# Designing a minibinder for YhjQ

The target is cellulose synthase operon protein YhjQ from Vibrionales.

Target sequence: MKRLVFVSLRGGCGSTTITANLAQALVKINKQVLAIDASPENLLGLHLGLLNGEHDGWAARMLQNLSLFESGYQSPQGAVFLPFGQLSSKQQHQFEQNRAQFLNSLAETTLNASEEQGEQWQLFHSQLSDLNNLLANGAIDAIDAVFLTITADALSYSALQSWIQNHSLFHDLVAMGKLRILISHYQPETEVGRDFMLVLKKEYGRILVPVLIHRDTALLDCVANLTTVQHFSPISQAAKDFQSLAFWCVSTFSSKQSQG

Starting minibinder: SLSEKMEEVVEKAADLLKSAYENGEEISEELKEKFEELYEEYDELYFADEEDPYSEEMYILFLSQAAVKYAAEEDVDLEALWRYILDILER

This is the structural model for those sequences.
């Protein structure tokens, strides 16, 4: 079983988009996938064919001591996902009071359920600020990688330096060999974008994912149609990037024993 | 341009992969050497002004780009194609 966590360094870095499109690319190469939306924004489902609105999800069910997996959905292209779900104002307050416990319980419950499935890929979308909660109480030992998504620009570079300096979790994940940096919105036509890629390669080359996710309007168009880019625009640059990322993930994680 | 030269090497690898896969070629040491020679050409272009050594992750990326390029122009079973490439990687 492989368990990957996707977070964005900054708003707009695209971890939701990446989680959904990688999930579908893995299904396309016949992997069993469960995508899990740990974010209260509840946006992962839009990429996978579920309209935003009143629908069940794991958070409301956990608040009610009900089974989380009865809120599972399947995209038209076969990706299985567990949405955060819509919370009422009262439920939202209850979640916030117990946020750390609920996120950690999500990580534990999904681990225990996977024991019946064998070769499942679990892809978590999480907010960066929730990462400690998700990985608490030994849950970090049961994940294979955290993918920190960033853009190759001055603001993302500065934010990355600040996050590294202020958060011990970065150093812990690097020391365990579990942190990978994934570049999104790549614009090879700009000198500034290429220059910041060189800076990032020099400083973080050991943990950079070599697959770059290009800036592509096909990613905006596909989510507007409630689907992933490989279905919507299979010959687009973004579709090629996610297929390459899926191939790379299968080769990288299946050929090496995860620590944990 | 350098980007165009790298794309030409990826296209050579896609053509080699297409030929080998469609003809049912057994994965020989000669075939592995051909892919490694193309990767060495790609690696020299990619790292021309850096001291970064050849890495297995970059070779996997190179082969994935070749597979994606081949599959974009042909109706291939992506899982079966990647299993063939995993055998080239000895995985």
């Amino acid at each position: 079983m492989k368990r990957l966590v996707f977070v964005s360094l900054r708003g707009g870095c695209g971890s939701t988009t990446i989680t959904a499109n990688l999930a579908q690319a893995l299904v396309k190469i016949n992997k069993q996938v469960l995508a899990i939306d740990a974010s209260p924004e509840n946006l992962l489902g839009l990429h996978l064919g579920l309209l935003n609105g009143e629908h069940d999800g794991w958070a409301a069910r956990m608040l009610q001591n009900l089974s989380l997996f009865e809120s599972g959905y399947q995209s038209p292209q076969g990706a299985v996902f567990l949405p955060f779900g819509q919370l009422s104002s009262k439920q939202q307050h209850q979640f916030e009071q117990n946020r750390a416990q609920f996120l950690n319980s999500l990580a534990e419950t999904t681990l225990n359920a996977s024991e019946e499935q064998g070769e499942q890929w679990q892809l978590f979308h999480s907010q960066l600020s929730d990462l400690n909660n998700l990985l608490a109480n030994g849950a970090i030992d049961a994940i294979d990688a955290v993918f920190l998504t960033i853009t190759a620009d001055a603001l993302s570079y500065s934010a990355l330096q600040s996050w590294i300096q202020n958060h011990s979790l970065f150093h812990d994940l690097v020391a365990m060999g579990k942190l990978r940096i994934l570049i999104s919105h790549y614009q090879p036509e700009t000198e500034v974008g290429r220059d910041f890629m060189l800076v990032l390669k020099k400083e973080y080359g050991r943990i950079l994912v070599p697959v770059l996710i290009h800036r592509d309007t096909a990613l905006l168009d596909c989510v507007a149609n409630l689907t992933t880019v490989q279905h919507f625009s299979p010959i687009s640059q973004a579709a090629k990037d996610f297929q390459s990322l899926a191939f790379w993930c299968v080769s990288t994680f299946s050929s090496k024993q995860s620590q944990g | 341009s350098l980007s165009e030269k790298m794309e030409e090497v990826v296209e050579k690898a896609a053509d080699l992969l297409k030929s080998a896969y469609e003809n049912g070629e057994e994965i020989s040491e000669e075939l592995k050497e051909k892919f490694e020679e193309l990767y060495e050409e790609y690696d020299e272009l990619y790292f021309a002004d850096e001291e970064d050594p050849y890495s297995e992750e970059m070779y996997i990326l190179f082969l994935s780009q070749a597979a994606v390029k081949y599959a974009a122009e042909e109706d291939v079973d992506l899982e079966a194609l990647w299993r063939y490439i995993l055998d080239i990687l000895e995985r």

Every structure and outcome here is a computed view of the interface, with nothing measured at the bench.

## The binder's third and fourth helices

What happens when L61A shortens a leucine on the binder's third helix?

Prediction: The modelled interface improves greatly. Leucine lies against target P210 and V211, while alanine reaches only P210, and binder E57 gains a backbone hydrogen bond with target W248. The smaller side chain may let the helix settle more comfortably. This design becomes the parent sequence, the basis for further substitutions and comparisons.

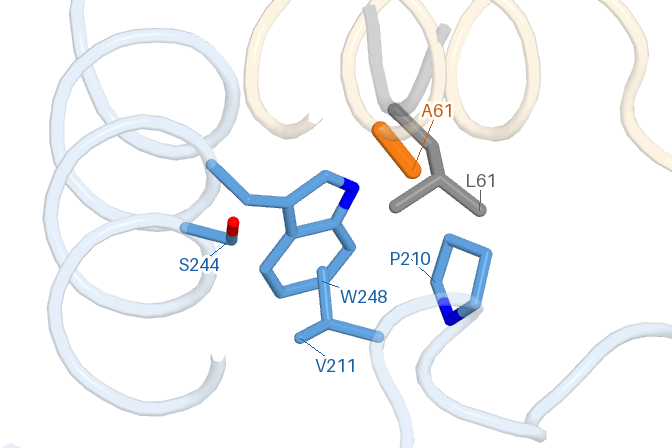
L61A beside target P210, V211, S244 and W248, with the old side chain gray, the new one orange and target residues blue. The close-ups each come from a single predicted structure, whose polar contacts are dashed; the description keeps to bonds found in a majority of the models.

How does the same helix respond to the aromatic pair Q65Y/A67W?

Prediction: The design is far inferior by the score. Binder Q65 and A67 only graze target S244 and F247, respectively, and with both enlarged the binder cannot be placed reliably. Crowding is plausible, though either ring could be responsible.

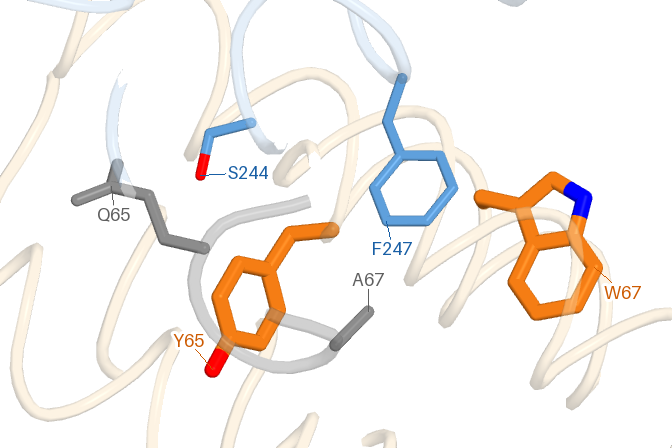
Q65Y/A67W laid onto the parent's pose, near target S244 and F247.

What does a negative charge on the fourth helix, L78D, do?

Prediction: Predicted affinity holds about level. Leucine rests against target K28 and F247, whereas aspartate forms a salt bridge with K28 and a hydrogen bond to target Q243. These polar contacts may offset the lost packing. The parent sequence keeps L78.

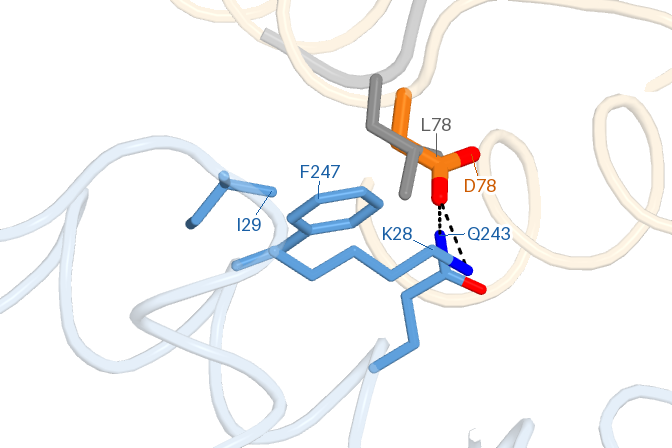
L78D with target K28, I29, Q243 and F247.

Back on the third helix, what comes of E57D/A61I?

Prediction: Predicted affinity falls sharply. Binder E57 makes a salt bridge with target R180 and contacts W248 and T252; the shorter aspartate gives these up and touches target P210. Isoleucine at 61 regains target V211, but binder I60 loses target W248 and S251, and binder V68 loses target S244. Shorter reach at 57 and renewed bulk at 61 could both unseat the helix.

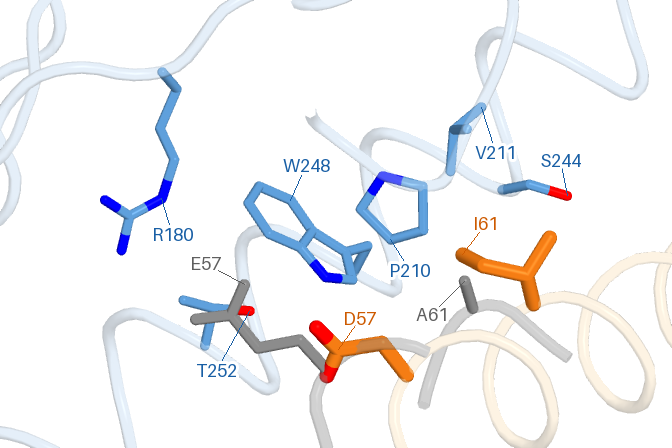
E57D/A61I among target R180, P210, V211, S244, W248 and T252.

How does S64N, exchanging a hydroxyl for an amide, fare?

Prediction: It is computed to be strongly unfavorable. Serine nestles against target S244. Asparagine instead leans on target F247 and hydrogen bonds to its backbone and to target S251. Those contacts alone do not explain the loss, although the longer side chain may fit poorly between the helices.

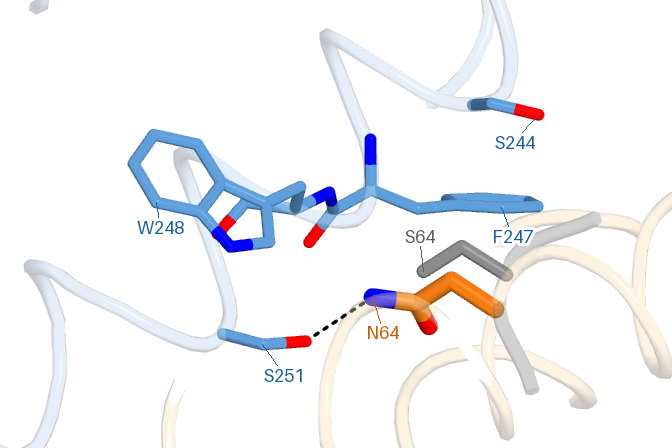
S64N alongside target S244, F247, W248 and S251.

What if E57Y replaces the glutamate with an aromatic ring?

Prediction: The modelled interface deteriorates badly. Tyrosine retains the contacts with target W248 and T252 and adds packing against R180 and P210, but the salt bridge to R180 becomes an ordinary hydrogen bond. Taken with the aspartate design, this suggests that the site needs both negative charge and the length to deliver it.

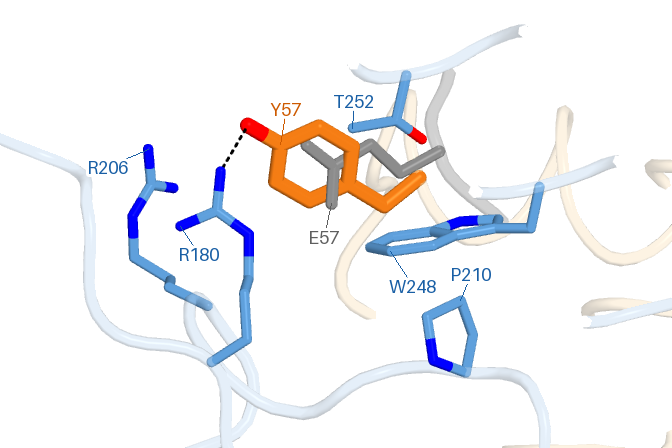
E57Y with target R180, R206, P210, W248 and T252.

## Either end of the third helix

Does P53W, in the binder loop before this helix, make a difference?

Prediction: Very little, by the score. Tryptophan touches target G205 and R206 just as proline does, so the larger ring finds no new partner. P53 stays in the parent sequence.

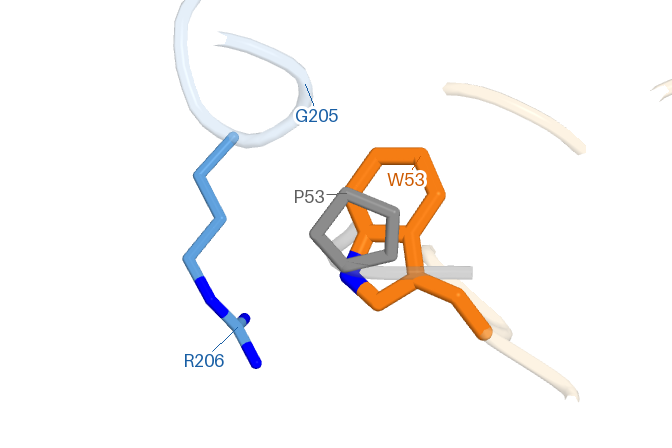
P53W near target G205 and R206, with the old binder laid onto the new pose.

Toward the helix's other end, what is the effect of V68E?

Prediction: Predicted affinity falls steeply. Valine sits among target K240, Q243, S244 and F247, and with glutamate no dependable bound arrangement emerges. Despite the nearby lysine, a carboxylate may cost too much to strip of water here, or may simply be too long.

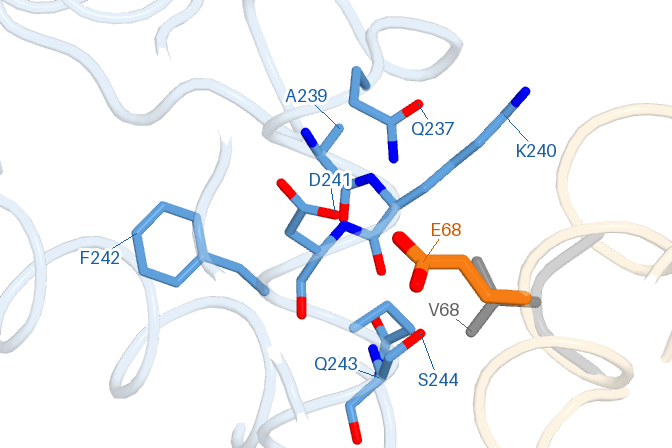
V68E laid onto the parent's pose, with target residues including K240, D241, Q243 and S244.

## Aromatic residues on the second and fourth helices

What follows when Y46W enlarges a ring on the binder's second helix?

Prediction: Predicted affinity rises. Tryptophan preserves tyrosine's packing and backbone hydrogen bond with target K201, and also reaches target P210 and L212. Its broader ring probably covers more of this nonpolar patch. Y46W joins L61A in the parent sequence.

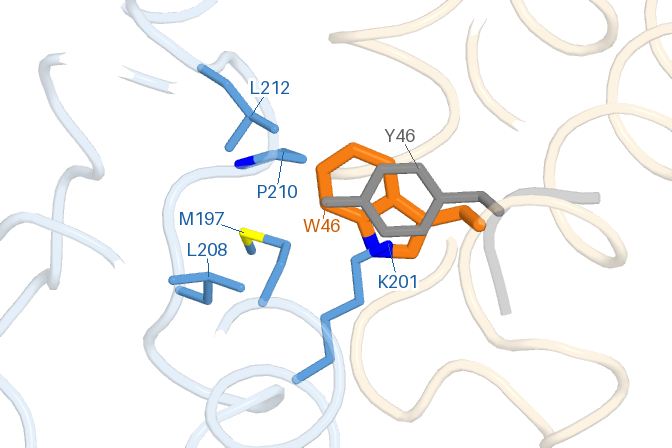
Y46W beside target M197, K201, L208, P210 and L212.

How does L78W/W82F, redistributing bulk along the fourth helix, compare?

Prediction: The design roughly ties with the parent sequence. Binder position 78 keeps target K28 and F247 while trading I29 for Q243. At binder position 82, phenylalanine keeps target F247 and V250 and picks up I29, but loses K31 and the hydrogen bond to S251, which its ring cannot donate. Gains and losses may cancel, and neither substitution is kept.

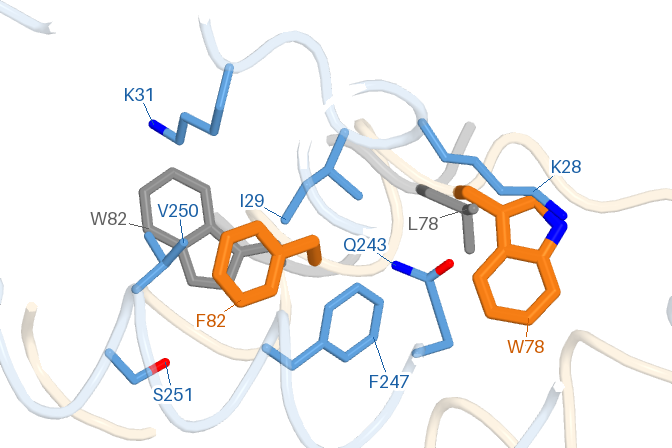
L78W/W82F with target K28, I29, K31, Q243, F247, V250 and S251.

## The target's C-terminal helix and tail

What does V68T, swapping a methyl for a hydroxyl, change?

Prediction: It is computed to be about neutral. Threonine still contacts target K240 and Q243, loses F247, and hydrogen bonds to the side chain and backbone of S244. Unlike glutamate, it is uncharged and shaped like valine, which may explain the tolerance. The parent sequence retains V68.

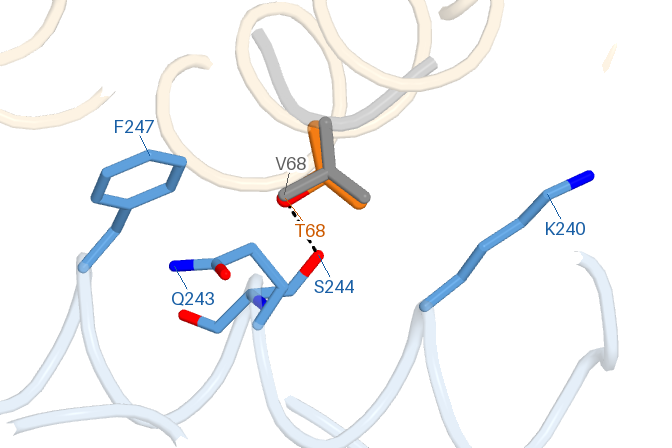
V68T among target K240, Q243, S244 and F247.

What results from S64W/R91L, which alters the third helix and the binder's last residue?

Prediction: The pair is computed to be highly unfavorable. In the parent sequence, S64 fits against target S244 and F247 and hydrogen bonds to the W248 backbone, while binder R91 contacts target S251, K256 and Q257. The new design has no trustworthy placement. Given S64N, excess bulk at 64 is a likely cause, but the substitutions are not separated here.

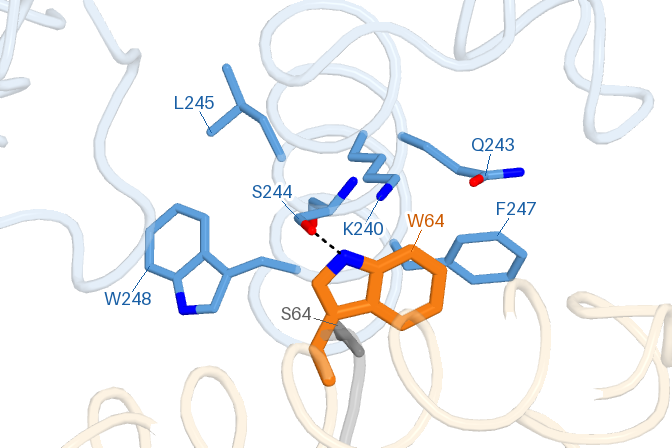
S64W with target K240, Q243, S244, L245, F247 and W248.

And reversing that last residue's charge with R91D?

Prediction: Predicted affinity scarcely moves. Arginine hydrogen bonds to the target backbone at S251 and Q257, but also sits near the like charge of target K256. Aspartate makes no lasting contact, so relief from repulsion may balance the lost bonds, or this end may contribute little. R91 remains.

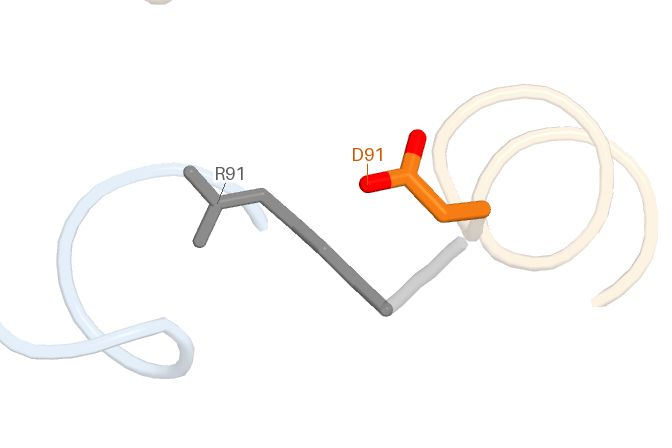
R91D, with the old binder laid onto the new pose and no target residue close enough to draw.

## Across the first three helices

How does the binder fare with S3E/M58L, on its first and third helices?

Prediction: The design is superior by the score. Glutamate keeps serine's contact with target P188 and adds a hydrogen bond to target Y186. Leucine at 58 only brushes target P210, where methionine rests more fully. The new bond could help, as could the shorter side chain at 58, so neither takes sole credit. Both enter the parent sequence.

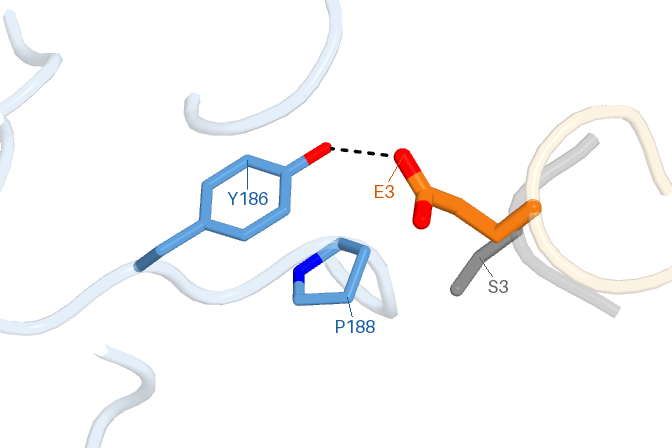
S3E beside target Y186 and P188.

What happens when F47Y/V68T adds hydroxyls to the second and third helices?

Prediction: The modelled interface is about as good as before. Neither ring at binder position 47 engages the target consistently, and threonine again exchanges contact with target F247 for hydrogen bonding to S244, apparently an even trade. The parent sequence is unchanged.

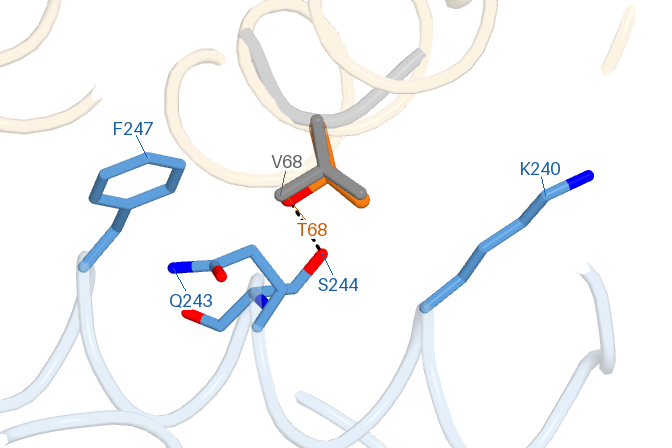
V68T with target K240, Q243, S244 and F247.

## What the predictions favor against YhjQ

The best design overall carries S3E/Y46W/M58L/L61A. Its interface is confidently modelled, and it is far superior to the starting design by the score.

Final sequence: SLEEKMEEVVEKAADLLKSAYENGEEISEELKEKFEELYEEYDELWFADEEDPYSEELYIAFLSQAAVKYAAEEDVDLEALWRYILDILER

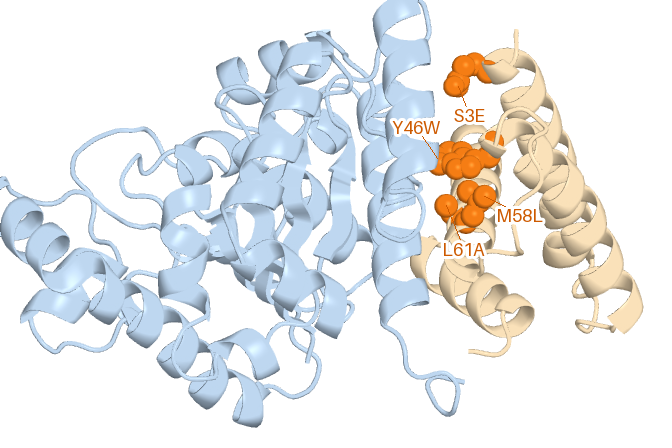
The whole final complex, with the target pale blue, the binder pale orange and side chains that differ from the start as orange spheres.

The predictions favor a third helix that lies close against the target, with small side chains at 61 and 64: alanine by target P210 and serine by target S244. Binder position 68 suits a compact, uncharged residue, either valine or threonine. At 57, glutamate supplies the charge and reach to pair with target R180, while binder I60, never varied, rests on target W248 and S251.

Around that helix, the predictions favor tryptophan at binder position 46, covering target K201, P210 and L212, and binder E3 together with L58. On the fourth helix, L78 and W82 cover target F247, though the alternatives tried do about as well. Changes at binder positions 47, 53 and 91 show no benefit.

The changes to avoid, by these predictions, are added bulk along the third helix's contact face, glutamate at 68, and loss of the salt bridge to target R180, even when the replacement offers new contacts.